Client: What surface of the target does this binder cover?

Consultant: A largely hydrophobic helical stretch, the loop and helix that follow it, and a neighbouring piece of strand, all on a DUF3592 domain-containing protein from Kosakonia. The 73-residue minibinder lays two helices along that surface. Every structure and every effect on binding described here comes from computational prediction, not from laboratory measurement.

Client: Here is the target sequence: MEMTKYLHFIPWILVGIMIFYSFKGIKVNKEETTLIMQWNTKDKWQGDVTAATIIDWKQLNVMRNFDYFYEFTLESTIGGKKTVLKAAGVIPVSQARLIKNGASVVLKYSLNPPKTAVEYIVDPEGQHHVELP

And here is the starting binder: SPEEESILRSIRGPLKMAAIVPEKRREMLQFDNDRITNSDPDEENIDKIDKEVEEMKADIVKLEFKMMKEYTP

A model of the two together, with the target as the first chain:
């Protein structure tokens, strides 16, 4: 009798827990959000372009036109000095296999104000890509 | 039996809400993506997006309470 009465609330408690965990991971931290917004406005801010090497990466829970944003930790030589930078990039699903430590990207950056954006990932085969069917 | 029908009816609400949660999550991710991808990178816009996301989460909690009231035996 009493247990049957309380059984009516258990499913609602489980749904409440489901809601909590379903929306817990939607929060993009401030650093990640800033990097994404820098990428989205990369055509608007002034900067230089350089080659950079991926030393770490992670996929973000933000998409652009069905492609994921990635947060890259990059190493590049800027002004003759090795510099480690973080930058967001959108990598098409067809090129996701290229994402690994040691891979090269083209990085757009500004030092003042500090801004970064990955333009594209370098496909070692892709420098001849336009000649292949 | 009336008791079995009462229990089945009491589960219907939570099951319906459980089916809605993934849909609301997808809508929130789409909204969050659209706001992040169309906003300039400044602290005011980031705070605005955070505030809008928290309001959407609160609306989902309000929806659960509304459904609890409608489906509670």
């Amino acid at each position: 009798m009493e247990m049957t009465k309380y059984l009516h609330f258990i499913p609602w408690i489980l749904v409440g827990i489901m809601i909590f965990y379903s929306f817990k991971g939607i929060k993009v931290n401030k650093e990640e959000t800033t990097l994404i917004m820098q990428w989205n406005t990369k055509d608007k801010w002034q900067g230089d372009v350089t080659a950079a090497t991926i030393i770490d990466w992670k996929q973000l829970n933000v998409m652009r036109n069905f492609d994921y944003f990635y947060e890259f930790t990059l190493e590049s030589t800027i002004g003759g000095k090795k510099t480690v930078l973080k930058a967001a990039g959108v990598i098409p699903v067809s090129q996701a296999r290229l994402i690994k430590n040691g891979a090269s990207v083209v990085l757009k950056y500004s030092l003042n104000p500090p801004k970064t954006a990955v333009e594209y990932i370098v496909d070692p085969e892709g420098q001849h890509h336009v000649e292949l069917p | 039996s009336p008791e079995e029908e009462s229990i089945l009816r009491s589960i219907r609400g939570p099951l319906k809400m459980a089916a809605i949660v993934p849909e609301k999550r997808r809508e929130m991710l789409q909204f969050d993506n659209d706001r992040i991808t169309n906003s300039d990178p400044d602290e005011e816009n980031i705070d605005k997006i955070d505030k809008e996301v928290e309001e959407m989460k609160a609306d989902i909690v309000k929806l659960e309470f509304k459904m609890m009231k409608e489906y509670t035996p």

Pro14, in the binder's first helix, rests against target Pro11 and Trp12. Is binding diminished in the P14K variant?

Consultant: Yes, predicted binding is diminished, so the starting binder remains the parent sequence, the best design so far. The variant has no reliable placement on the target. A charged lysine probably suits those two rings less well than compact, nonpolar proline.

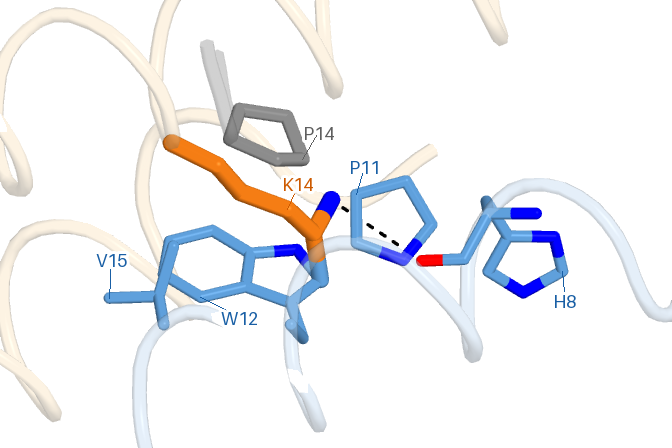
P14K beside target His8, Pro11, Trp12 and Val15, with the old side chain gray, the new one orange and target residues blue. Here and below, any dashes link polar atoms that lie close in one sampled model; only those that persist from model to model count as bonds in the text.

Client: Binder Asn33, further along that helix, touches target Val62 and Met63 and hydrogen-bonds to the Met63 backbone. What's N33Q likely to do to binding?

Consultant: Likely nothing, and Asn33 stays. Glutamine finds no lasting contact, while binder Thr37 loses target Asn40 and binder Ile46 loses target Thr33. Those interactions appear dispensable in this setting.

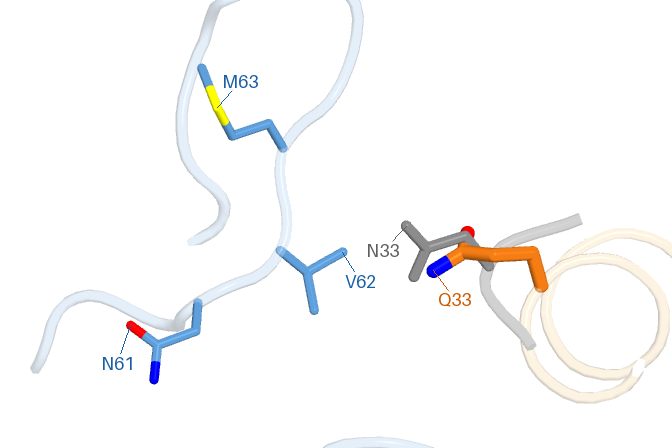
N33Q with target Asn61, Val62 and Met63.

Client: In the binder's second helix, Ile60 lies against target Ile19 and Phe23. Does I60K strengthen the binder's hold?

Consultant: No, predicted binding gets weaker, and Ile60 stays. No trustworthy bound arrangement emerges, plausibly because burying a charge against two hydrophobic side chains is costly.

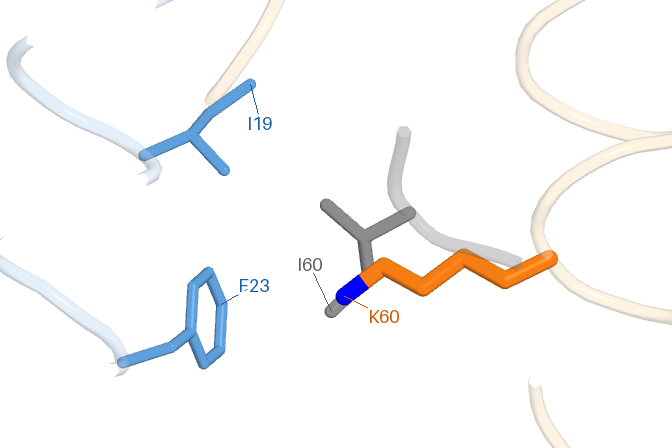
I60K, overlaid on the parent's pose, with target Ile19 and Phe23.

Client: Binder Met67, near the end of that helix, contacts target Trp12. Assess whether M67E damages binding.

Consultant: It does; modelled binding suffers, so Met67 is retained. The variant's position is too uncertain to assign contacts. Methionine can mould itself to an indole ring, whereas glutamate presumably prefers to stay in water.

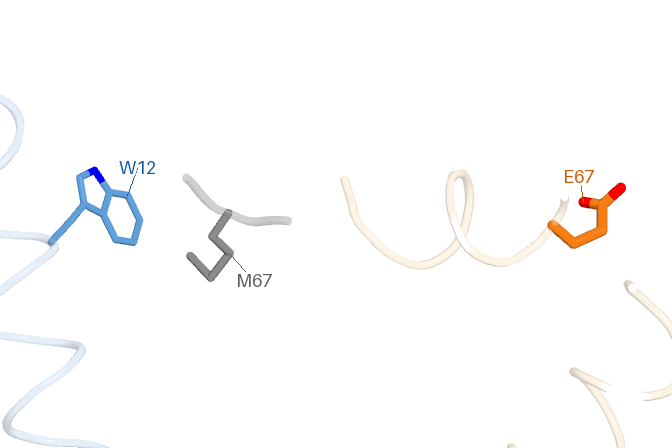
M67E, overlaid on the parent's pose, with target Trp12.

Client: A turn earlier, binder Glu64 touches target Trp12 and Ile19 and hydrogen-bonds to the Gly16 backbone. Is binding diminished with E64F?

Consultant: No; it is predicted to be enhanced, and E64F enters the parent sequence. Phenylalanine covers target Trp12, Val15, Gly16 and Ile19. Glycine has no side chain, so it probably leaves a hydrophobic hollow that the ring can fill. Elsewhere, binder Thr72 gains target Phe9, while binder Thr37 and Ile60 ease away from target Asn40 and Ile19, respectively.

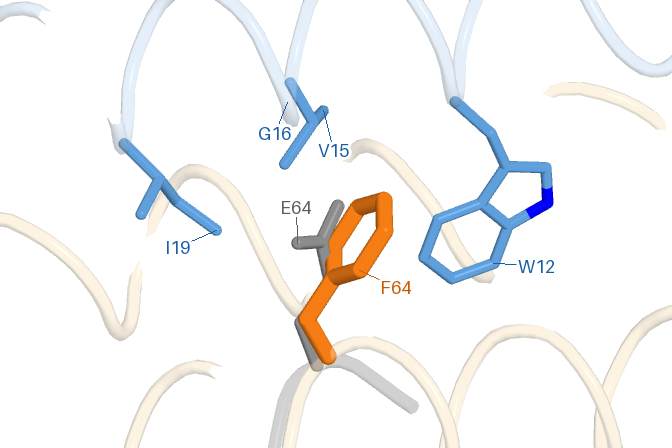
E64F with target Trp12, Val15, Gly16 and Ile19.

Client: Binder Met68, in the second helix, also leans on target Trp12. What's M68Y likely to do?

Consultant: Likely very little, so Met68 stays. Tyrosine still meets Trp12, though binder Thr72 loses target Phe9. An aromatic ring seems to offer nothing here beyond what methionine supplies.

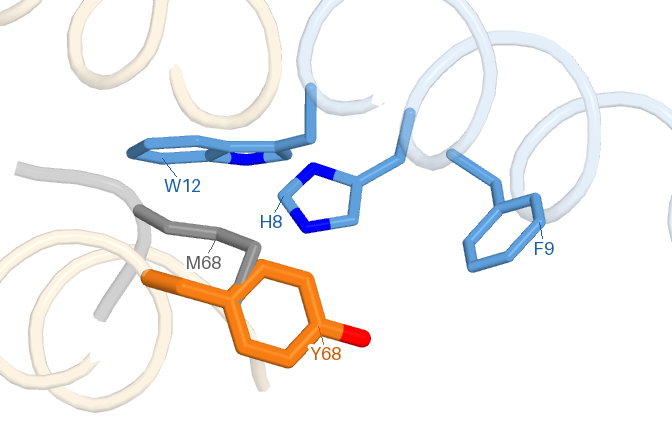
M68Y with target His8, Phe9 and Trp12.

Client: Binder Glu43, early in the second helix, forms a salt bridge with target Lys30 in the starting design but has no stable partner in the parent sequence. Does E43L strengthen binding?

Consultant: No, computed binding stays roughly where it was, and Glu43 remains. Leucine finds no partner either, although binder Ile60 regains target Ile19. Position 43 probably contributes little.

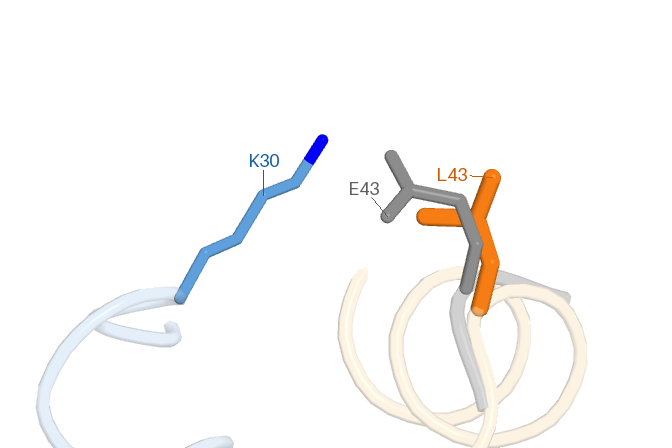
E43L with target Lys30.

Client: Binder Ala18, in the first helix, sits against target Met18. Assess whether A18L damages binding.

Consultant: It doesn't; predicted binding is stable, and the parent sequence keeps alanine. Leucine touches the same methionine and nothing more, suggesting there is room for bulk but no pocket to reward it.

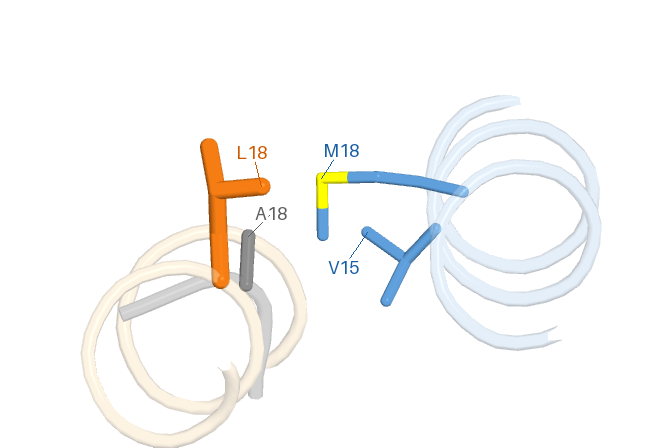
A18L with target Val15 and Met18.

Client: Binder Thr37, near the end of the first helix, only grazes target Asn40 and Val62. Is binding diminished in the T37L variant?

Consultant: No; it is greatly enhanced in the prediction, and T37L is carried forward. Leucine nestles against target Val62 and Phe69, while its backbone hydrogen-bonds to Asn40. The longer, nonpolar side chain apparently reaches a hydrophobic patch on the strands that threonine cannot cover. Leucine also favors helices more than threonine does, which may help.

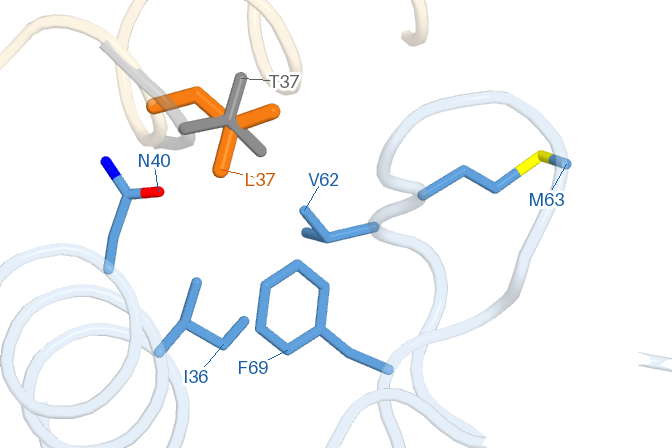
T37L with target Ile36, Asn40, Val62, Met63 and Phe69.

Client: Binder Asp50, in the second helix, contacts target Val28. What's D50E likely to do to binding?

Consultant: Likely nothing, so Asp50 stays. Glutamate keeps that contact and adds a salt bridge to target Lys30. The attraction may only just repay the cost of shedding water and ordering two flexible side chains.

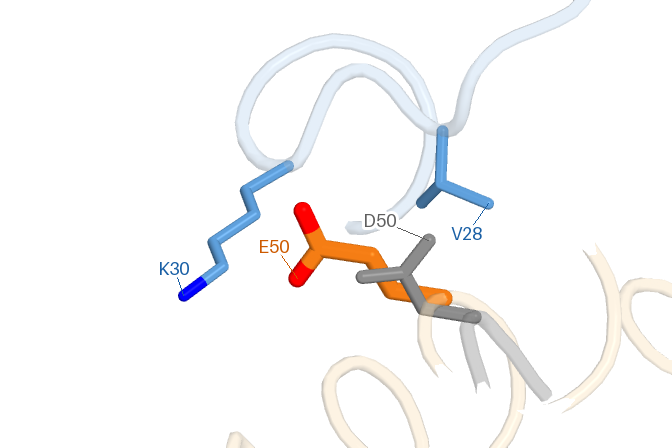
D50E with target Val28 and Lys30.

Client: In the same helix, binder Ile46 sits among target Lys30, Thr33, Thr34 and Met37. Does I46T strengthen the hold?

Consultant: No, predicted binding gets far weaker, and Ile46 is kept. Threonine still meets Lys30 and Thr33 but misses Thr34 and Met37. Being smaller and more polar, it probably leaves this niche underfilled and puts a hydroxyl where carbon fits better.

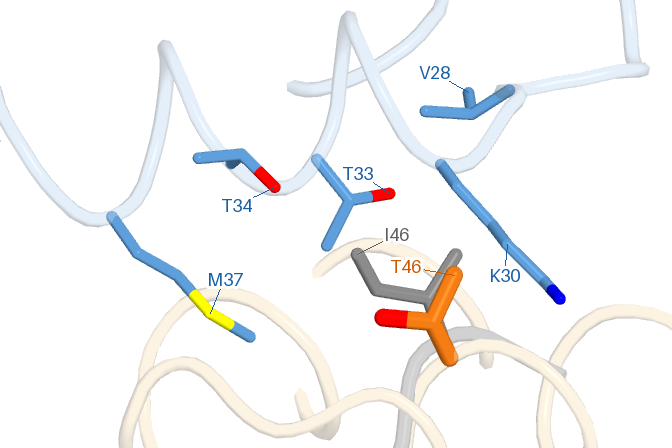
I46T with target Val28, Lys30, Thr33, Thr34 and Met37.

Client: The binder's Ile36, in its first helix, fits against the target's Thr33, Ile36 and Met37. Assess whether I36W damages binding.

Consultant: It does; modelled binding suffers, and the change is dropped. Tryptophan merely brushes target Asn40. Binder Asn33, Leu37 and Ile46 lose their packing against target Val62, Phe69 and Met37, respectively, while binder Leu29 picks up target Asn61 and Met63, including a backbone hydrogen bond to the latter. The ring seems too large for the site and shifts its neighbours.

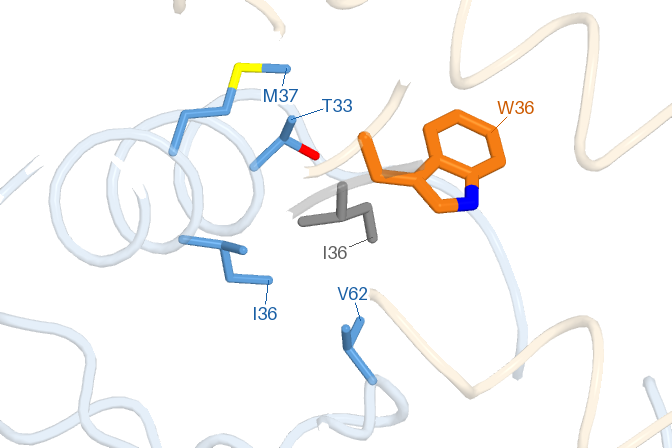
I36W with target Thr33, Ile36, Met37 and Val62.

Client: Binder Arg12, in the first helix, has no persistent contact with the target. Is binding diminished with R12E?

Consultant: No, it is expected to be undiminished, and Arg12 stays. Glutamate is equally unengaged, though binder Ile36 loses target Met37. The charge reversal is probably tolerated because it lies away from the interface.

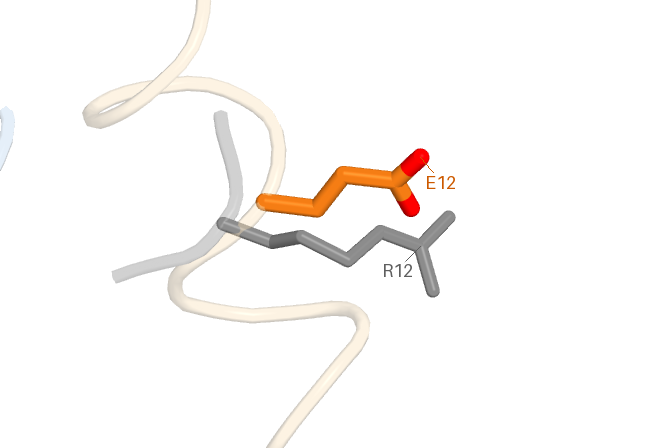
R12E, with no target residue near enough to draw.

Client: Binder Asp32, also in the first helix, just skims target Val28. What's D32I likely to do?

Consultant: Likely enhance binding, so this round adds D32I to the parent sequence. Isoleucine only grazes target Ile26, and binder Thr72 loses target Phe9, so the contacts don't explain the gain. Removing a charge beside a hydrophobic loop is one possible reason.

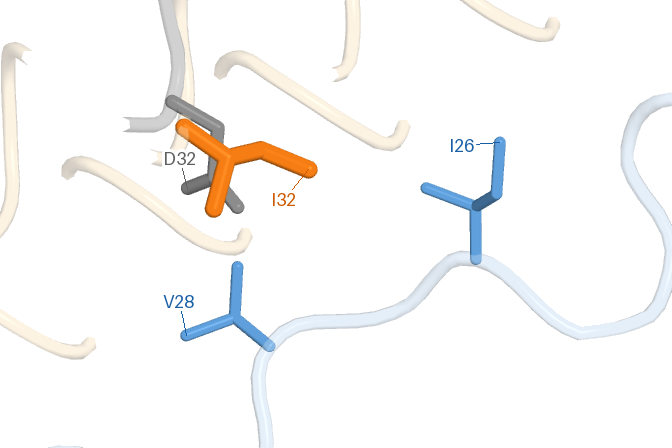
D32I with target Ile26 and Val28.

Client: Binder Ile49, in the second helix, lightly touches target Val28 and Met37. Does I49V strengthen binding?

Consultant: No, computed binding gets weaker, and Ile49 stays. Valine keeps a faint contact with Val28 but no longer reaches Met37, while binder Thr72 regains target Phe9. Isoleucine's extra carbon may fill space or brace neighbouring side chains more than its light contacts suggest.

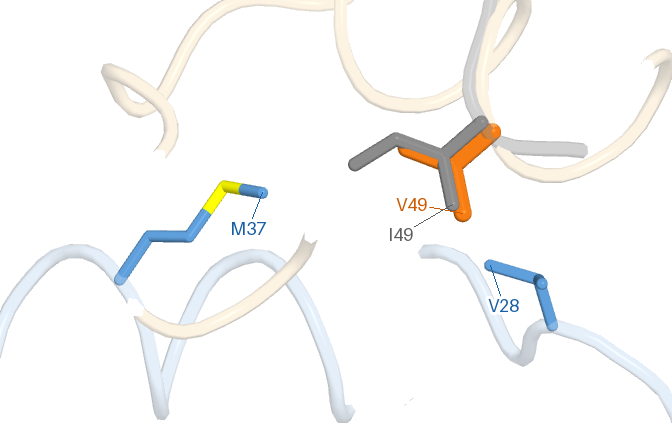
I49V with target Val28 and Met37.

Client: Binder Arg25, midway along the first helix, lies across target Ser22, Phe23 and Ile26 and hydrogen-bonds to the Ser22 backbone. Assess whether R25Q damages binding.

Consultant: It doesn't; predicted binding is stable, and Arg25 remains. Glutamine gives up Ile26 but preserves the other contacts and the hydrogen bond, so the positive charge seems unnecessary. Meanwhile, binder Met17 gains target Ile19, and binder Pro22 loses target Met18.

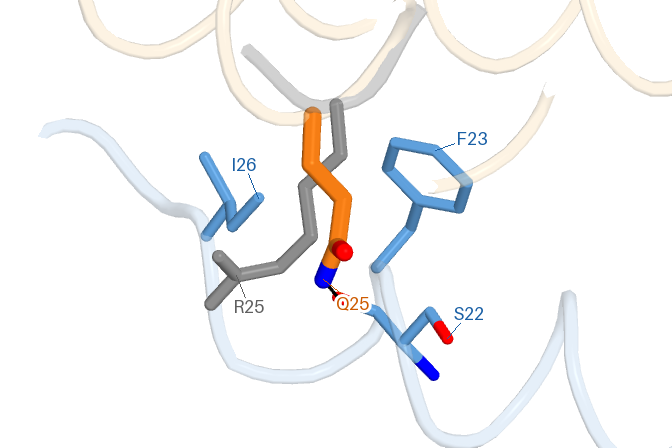
R25Q with target Ser22, Phe23 and Ile26.

Client: Back at binder Ile49, with its glancing contacts to target Val28 and Met37, is binding diminished in the I49Y variant?

Consultant: Yes, it is predicted to be greatly diminished, so isoleucine stays. Tyrosine presses on Val28, and binder Asp50 gains a hydrogen bond to that residue's backbone. However, binder Ile36 loses target Met37, and binder Ile46 loses target Thr34. With both valine and tyrosine faring worse, this position probably needs a close fit in size and shape.

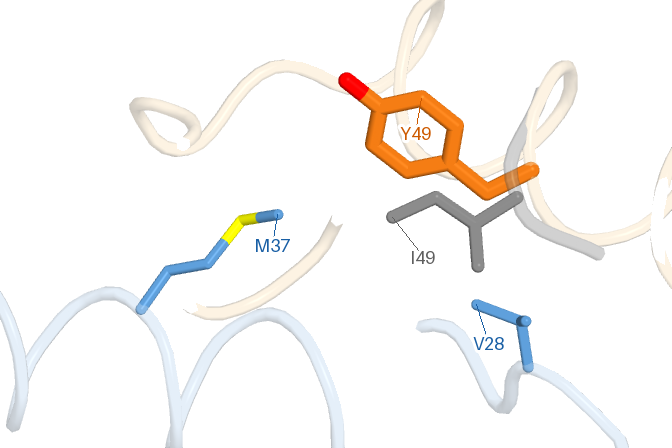
I49Y with target Val28 and Met37.

Client: Which design comes out best overall?

Consultant: The one carrying E64F, T37L and D32I. It is predicted to bind far better than the start, with a confidently modelled interface. Its sequence is: SPEEESILRSIRGPLKMAAIVPEKRREMLQFINDRILNSDPDEENIDKIDKEVEEMKADIVKLFFKMMKEYTP

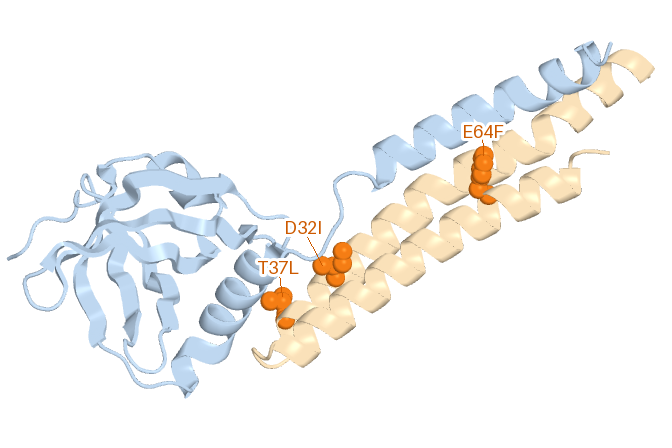
The whole final complex, with the target pale blue, the binder pale orange and the side chains changed by D32I, T37L and E64F as orange spheres.

Client: So what does this target want from a binder?

Consultant: The predictions favor well-fitted hydrophobic side chains in two regions. Along the target helix bearing Trp12, Gly16, Ile19 and Phe23, they favor an aromatic ring at binder position 64, supported by nonpolar Pro14, Ile60 and Met67. Around target Thr33 and Met37, they favor medium-sized aliphatic residues: isoleucine at binder positions 36, 46 and 49, with leucine at 37 reaching target Val62 and Phe69. Between those regions, isoleucine is preferred to aspartate at binder position 32, for less certain reasons.

They argue against lysine at binder positions 14 and 60, glutamate at 64 and 67, smaller residues at 46 and 49, and large rings at 36 and 49. Extra bulk at 18 or 68, a salt bridge from 50, and the changes tried at 12, 25, 33 and 43 leave predicted binding about the same.